Mutating a minibinder against the GTPase MeaB

The surface our binder covers runs from a pair of helices, across the edge of a sheet, to the neighbouring loops. Arginines line it, with a few leucines and a proline among them. It belongs to MeaB, a methylmalonyl-CoA mutase-associated GTPase from a Betaproteobacteria bacterium.

Here is the target: MLARERRAIARAISEIENGSAEGEALSRQLARQCGRARVVGVTGPPGAGKSTLVAALAKALVAQGRSVAVVAVDPSSPLTGGALLGDRIRMSDVQGHDGVYIRSLASRGHPGGVSRATGRVAALLDAAGFDVVLIETVGAGQSEVDIAKIAPTRLVVCPPGLGDDVQALKAGILEIADAFVVNKADLEGAERTAQELIATLALQMGAKRPVFSTVATSGRGVDALAGWLLEREAALAA

And here is the starting binder, a helical protein of 77 residues: SVREELKEFLDEFIESAKKSKNLQQLDSAFLDFVSDLQYIGVKNPDYEAIKANLEEFLSKAQEAYLFFEAYLKRLAQ

Co-folded model of the target and the binder:
Amino acid sequence: MLARERRAIARAISEIENGSAEGEALSRQLARQCGRARVVGVTGPPGAGKSTLVAALAKALVAQGRSVAVVAVDPSSPLTGGALLGDRIRMSDVQGHDGVYIRSLASRGHPGGVSRATGRVAALLDAAGFDVVLIETVGAGQSEVDIAKIAPTRLVVCPPGLGDDVQALKAGILEIADAFVVNKADLEGAERTAQELIATLALQMGAKRPVFSTVATSGRGVDALAGWLLEREAALAA
Amino acid sequence: SVREELKEFLDEFIESAKKSKNLQQLDSAFLDFVSDLQYIGVKNPDYEAIKANLEEFLSKAQEAYLFFEAYLKRLAQ
């Protein structure tokens, strides 16, 4: 039954992306619905391992009994050789699970289109009954700022090599994060990057924002991140 | 069978690609086909048994996509 729903969801996403009359009508209907899904934006600089982390996080959330939708916002062509397929195949131990849905959105480098379609797709997935919607962005810049407009919880994923360059992160990226994730934490420089983030955040007023360390390929640290996401989303809804 | 469903989904993609007026519509049609592969995966939990079929039909869809992409790009000139 859920498999049949997946085809209907995919068609609805296409109607929204294409701006059809059906997509416009659906978007108006969804604007009136209560948000029940936990919508999480996952962004960060190139080389951080965002897609691998998203896969590991989806697996951890499914293991906790949650249904998960993954939306990958890709500024390049939807056909980039085998790259998008490779990501979906690497999620194969998650993709075959009845509670996981994965869809890429085509942006072709048009920043203005990304946030509008993505937010409507997230609302569709919420209405479809997914517990968690993970929105992964590709690249940096305006796409990361736009994700803050649609995802109540934002993760900024950092590669281990940032170290003393943490201050060079765009101020907007530092401002939008609810938590930071230093991925590839088994690699040299990861501890320094985490300590620089902690030190930078300690200079700020307001609620303390956690820094997680993960090795997405092995799953190390991912359960703690998943637990924080579920606990935080419940607190925000209260 | 899996192959019969994959042929049906590929034919649906090709028909949608033929009707596409711009690259956005073509991209959406191709991504619908990729979602159909996910549907096949959900229905067939032994991924290793269907992996070769999924790869074969994805390759066929990629070839068709490139053809229609080139056509639409030429029309936009």

All the structures and changes in binding we discuss come from computation, and none from measurement. Each variant adds a mutation to the best design so far, which we call the reference, and is compared with it. Mutations are always in the binder.

1. We begin with L31V, in the binder's second helix, where Leu31 rests against the target's Pro78, Ser104 and Ala106. The mutation is predicted to impair binding. The variant has no reliable placement on the target; perhaps valine, short and branched near the backbone, fits this spot poorly.

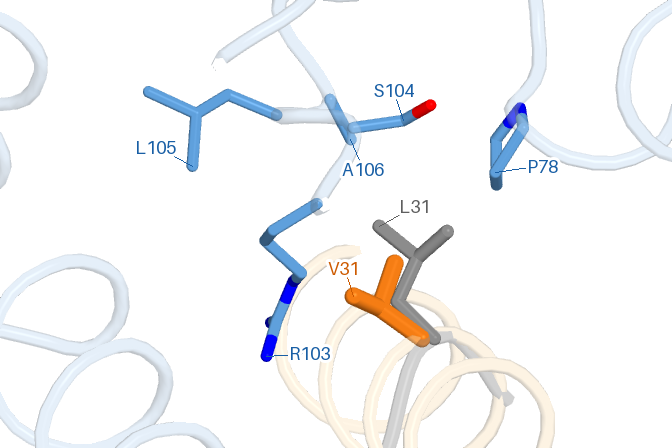
L31V laid onto the reference pose near Pro78, Ser104 and Ala106, with the old side chain gray, the new one orange and target residues blue. Here and below, any dashes link polar atoms that lie close in one sampled model; the discussion ignores those that don't recur across predictions.

2. A turn earlier comes D27H. Asp27 forms a salt bridge with the target's Arg108 and touches Pro78 and Ala106. The result is a predicted loss, with the binder's position left uncertain. Histidine is bulkier and lacks the negative charge, so it probably cannot partner the arginine.

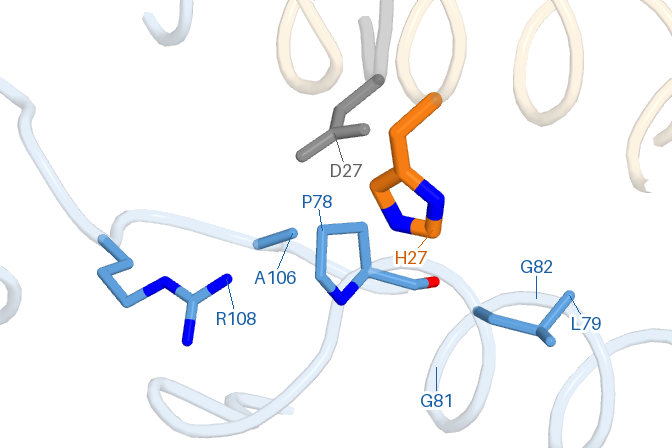
D27H beside the target's Pro78, Ala106 and Arg108.

3. L31D puts a carboxylate where leucine meets the target's Pro78, Ser104 and Ala106. The modelled interface deteriorates, and no dependable arrangement emerges. A likely reason is the cost of partly burying a charge against uncharged residues.

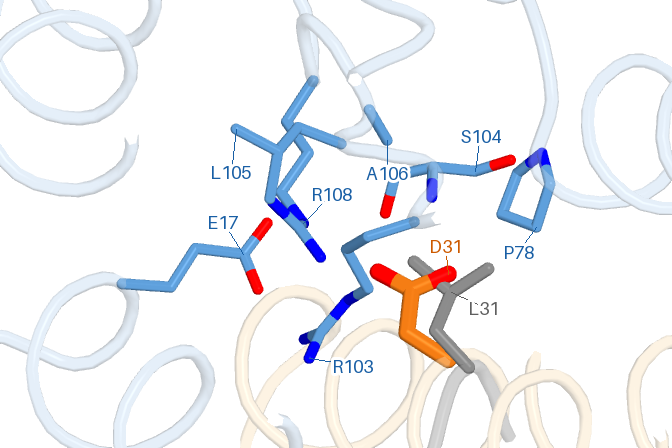
L31D with the target's Pro78, Ser104 and Ala106.

4. Y65V takes us to the third helix. Tyr65 lies against the target's Pro78 and Leu79 and hydrogen-bonds to Arg108. This is predicted to be harmful, and the docking becomes uncertain. Valine presumably supplies neither the ring's broad surface nor a substitute for its hydroxyl.

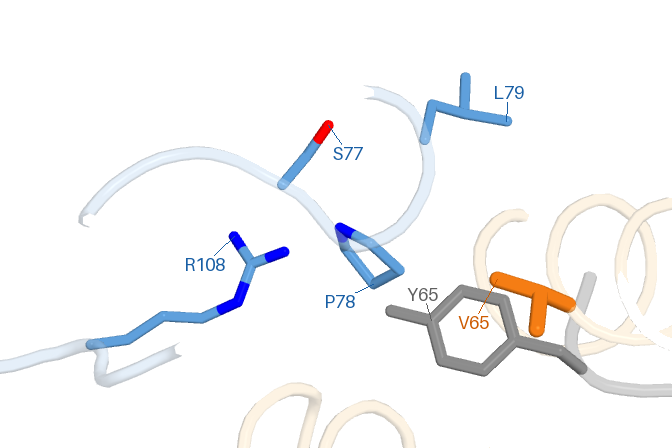
Y65V near the target's Pro78, Leu79 and Arg108.

5. Back in the second helix, we have Q38E. Gln38 hydrogen-bonds to the target's Arg6 and to the backbone of Ile102, a residue it also leans on. We get a predicted loss and no trustworthy complex. Although an acid might seem to suit Arg6, glutamate cannot donate a hydrogen bond, which the backbone contact may require.

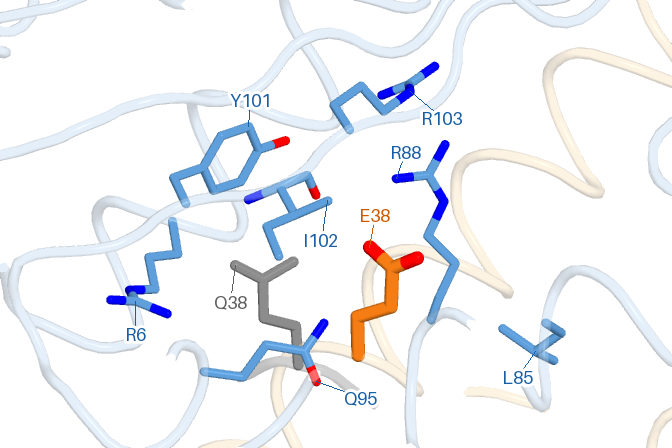
Q38E among the target's Arg6, Tyr101 and Ile102.

6. G41M adds a side chain near the end of that helix, where Gly41 only grazes the target's Gly96. It is predicted to improve binding, and becomes the reference. Met41 reaches the target's Ile89 and Gln95, apparently filling unused space, while the binder's Leu31 picks up contact with Leu105.

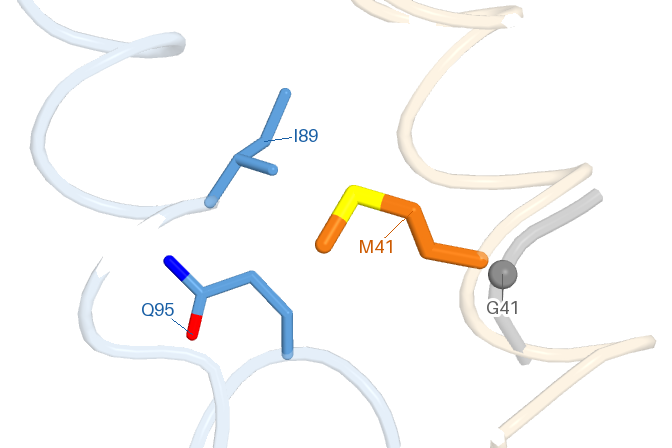
G41M with the target's Ile89 and Gln95.

7. With L31N, we replace a leucine that now touches the target's Pro78, Ser104, Leu105 and Ala106. The modelled interface improves, and we keep the mutation. Asn31 sits against Arg103 and Ser104 and hydrogen-bonds to the Ser104 backbone; the binder's Ser28 also bonds to the target's Glu17. A neutral amide may satisfy the strand as valine and aspartate cannot, though those were tested before Met41 arrived.

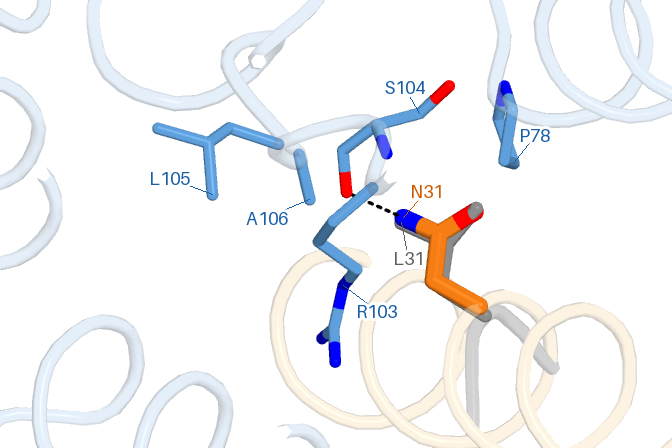
L31N beside the target's Arg103 and Ser104.

8. L58E changes a third-helix leucine that has no consistent contact with the target in the current reference. Here we see a predicted gain, which we carry forward. Yet Glu58 merely brushes the target's Leu84 and Leu85, while the binder's Gln38 loses contact with Tyr101, and its Tyr47 with Ser92. The contacts do not explain this result.

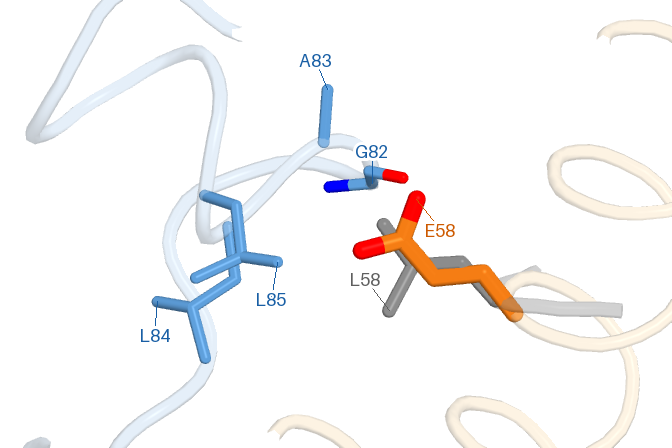
L58E near the target's Leu84 and Leu85.

9. A turn further along is Q62L, where Gln62 touches the target's Leu79. The swap is predicted to impair binding. Leu62 still meets Leu79, but the binder's Phe30 no longer does, suggesting that the branched side chain disturbs the fit around this loop.

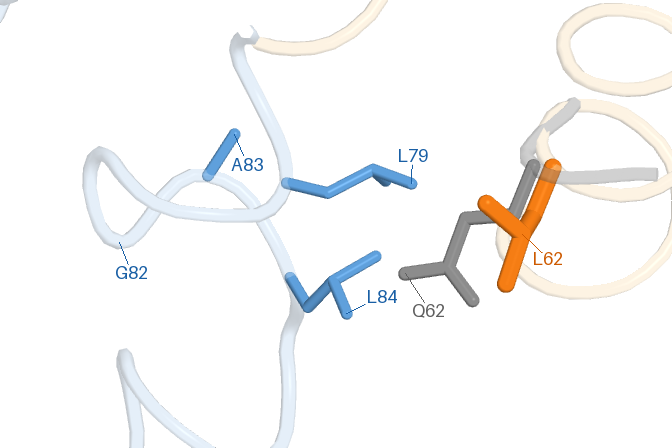
Q62L next to the target's Leu79.

10. K43L sits at the end of the second helix, where Lys43 makes only glancing contact with the target's Ala3. It is predicted to be harmless but no help, so the reference stands. Leu43 settles against Ala3, a contact probably too small and peripheral to matter.

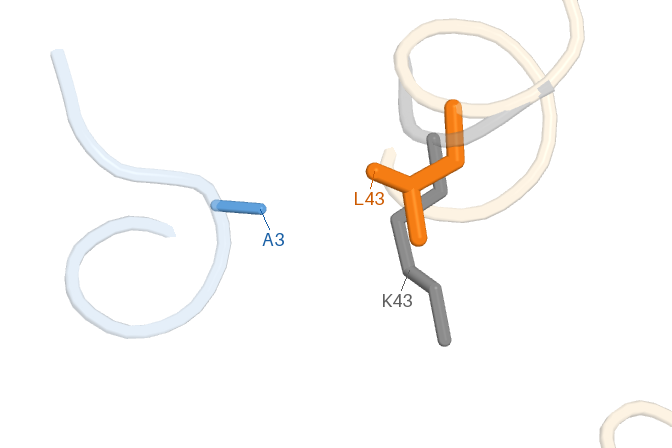
K43L beside the target's Ala3.

11. D36E lengthens an acid that forms salt bridges with the target's Arg7 and Arg11. The modelled interface deteriorates. Glu36 keeps Arg7 but loses Arg11, as does the binder's Asp32, and the binder's Asp27 slips off Ala106. The extra length seems to misplace the charge within this network.

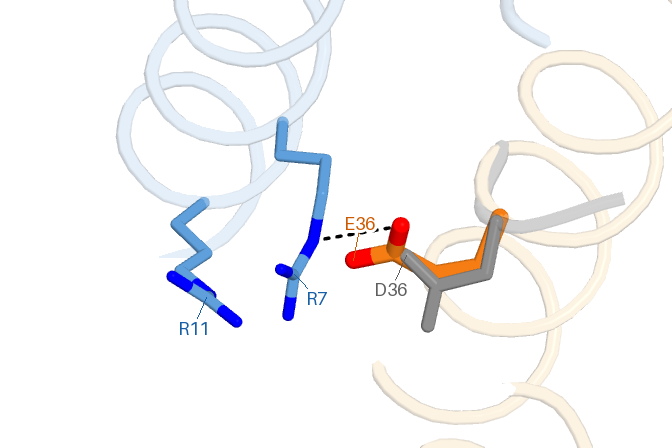
D36E with the target's Arg7 and Arg11.

12. Y65P returns us to the tyrosine that covers the target's Pro78 and Leu79 and bonds to Arg108. The predicted loss is large, with no credible docking. Like valine, proline removes the ring and hydroxyl, and it probably distorts the helix as well.

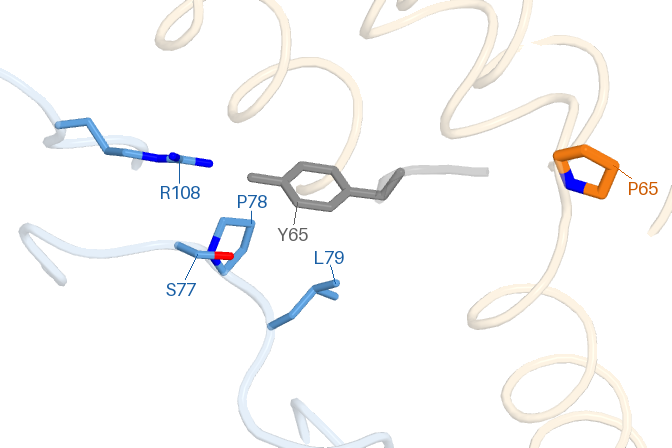
Y65P laid onto the reference pose near the target's Pro78, Leu79 and Arg108.

13. D36N keeps the size of Asp36 but removes the charge that pairs with the target's Arg7 and Arg11. This is predicted to be harmful. Asn36 hardly reaches Arg7, and the binder's Glu12 and Asp32 both lose their salt bridges to Arg11. Taken with the glutamate, this suggests that both charge and length matter here.

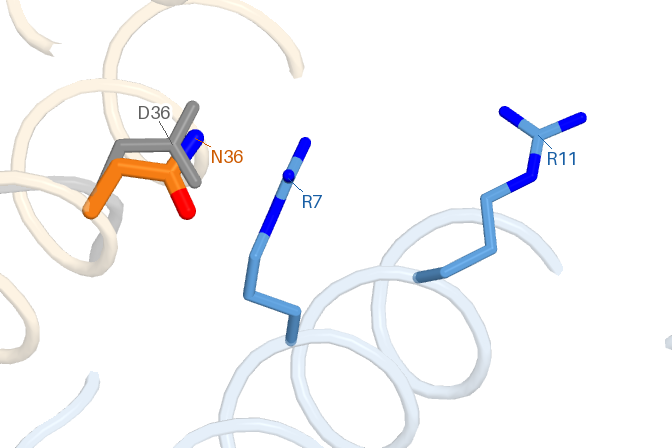
D36N facing the target's Arg7 and Arg11.

14. V42Q replaces a second-helix valine nestled against the target's Arg6 and Gly96. It is predicted to impair binding. Gln42 trades those contacts for a hydrogen bond to the backbone of the target's Val100, which apparently does not repay the loss of a compact, nonpolar fit.

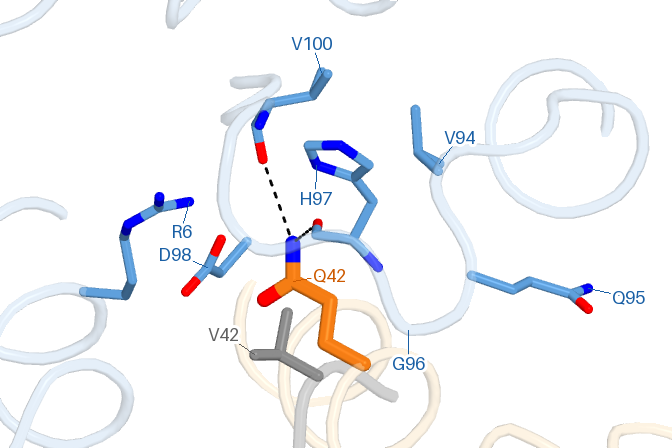
V42Q among the target's Arg6, Gly96 and Val100.

15. S28V, earlier in that helix, removes the hydroxyl with which Ser28 bonds to the target's Glu17. The mutation is predicted to be helpful and joins the reference. Val28 lies against the target's Ser14, Glu17 and Asn18, and this broader contact plausibly outweighs the hydrogen bond. Meanwhile the binder's Glu58 settles onto Leu85, and its Asn31 leaves Arg103.

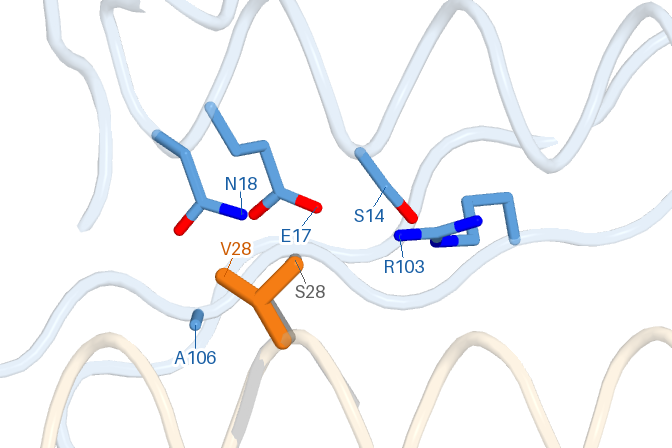
S28V with the target's Ser14, Glu17 and Asn18.

16. Q62K puts a positive charge where Gln62 meets the target's Leu79. Predicted binding is about unchanged, and we keep glutamine. Lys62 makes the same contact, so a flexible, unbranched chain with a polar tip may be what this position accepts, in contrast to leucine.

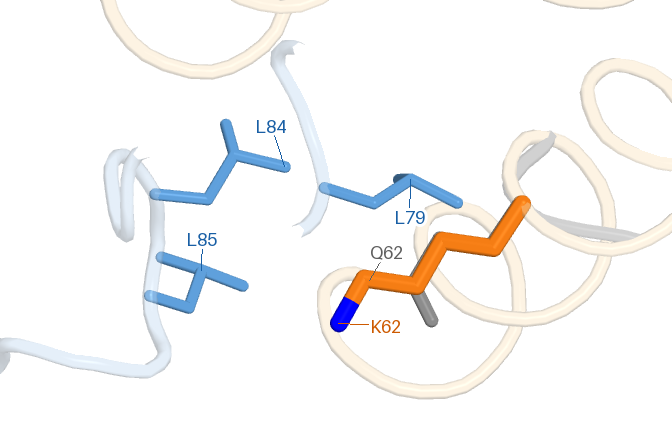
Q62K near the target's Leu79, Leu84 and Leu85.

17. D32N neutralizes a residue in the middle of the second helix. Asp32 rests on the target's Arg11, forms salt bridges with it and Arg103, and hydrogen-bonds to Ser14. The modelled interface fares about the same, and the reference stays. Asn32 retains only the Ser14 bond, so aspartate's salt bridges may bring little net benefit.

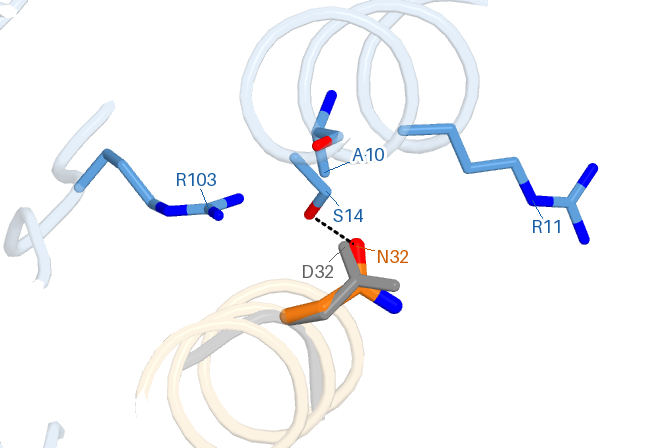
D32N beside the target's Arg11, Ser14 and Arg103.

18. D32E instead lengthens that aspartate, the partner of the target's Arg11, Ser14 and Arg103. We see a predicted gain and adopt it. Glu32 gives up the Arg103 salt bridge, keeps Arg11 and Ser14, and adds contact with Ala10, while the binder's Asn31 regains Arg103. Since removing the charge changed little, the benefit probably comes from reach and fit.

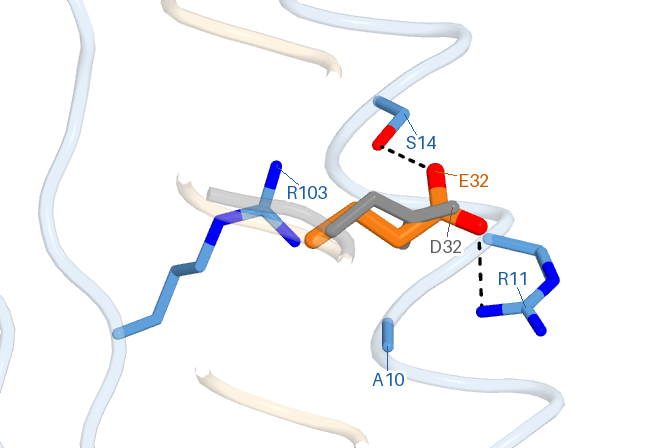
D32E with the target's Ala10, Arg11, Ser14 and Arg103.

That variant is our best design overall. It carries S28V, L31N, D32E, G41M and L58E, its interface is modelled with confidence, and it is predicted to bind far better than the starting design.

Here is its sequence: SVREELKEFLDEFIESAKKSKNLQQLDVAFNEFVSDLQYIMVKNPDYEAIKANLEEFESKAQEAYLFFEAYLKRLAQ

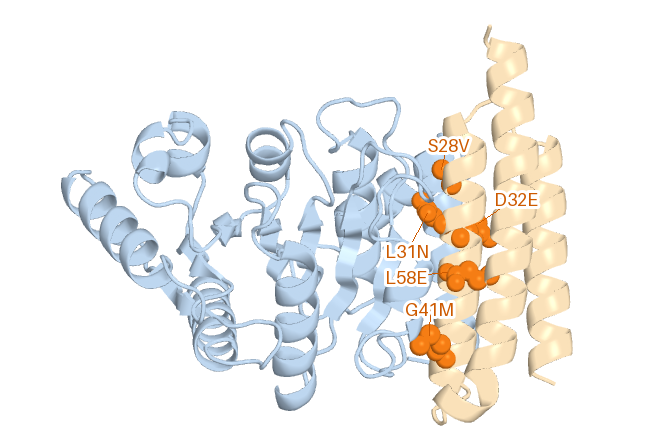
The whole final complex, with the target pale blue, the binder pale orange and the side chains that differ from the start as orange spheres.

So what does this target want? The predictions favor a second helix that meets the arginines with well-placed acids: Asp27 for the target's Arg108, the short Asp36 for Arg7, and the longer Glu32 for Arg11 and Ala10. Facing the target's strand, they favor neutral amides, Asn31 and Gln38, that can bond to its backbone. Nonpolar side chains do well at binder positions 28, 41 and 42, with methionine filling a gap and valines fitting closely.

On the third helix, the predictions favor Tyr65 over the target's Pro78 and Leu79, glutamine or lysine at 62, and glutamate at 58, the last for unclear reasons. Binder position 43 appears tolerant.

They argue against acids in place of the strand-facing amides, histidine at 27, valine at 31, glutamine at 42 and leucine at 62. They also disfavor lengthening or neutralizing Asp36, and replacing Tyr65 with valine or, above all, proline.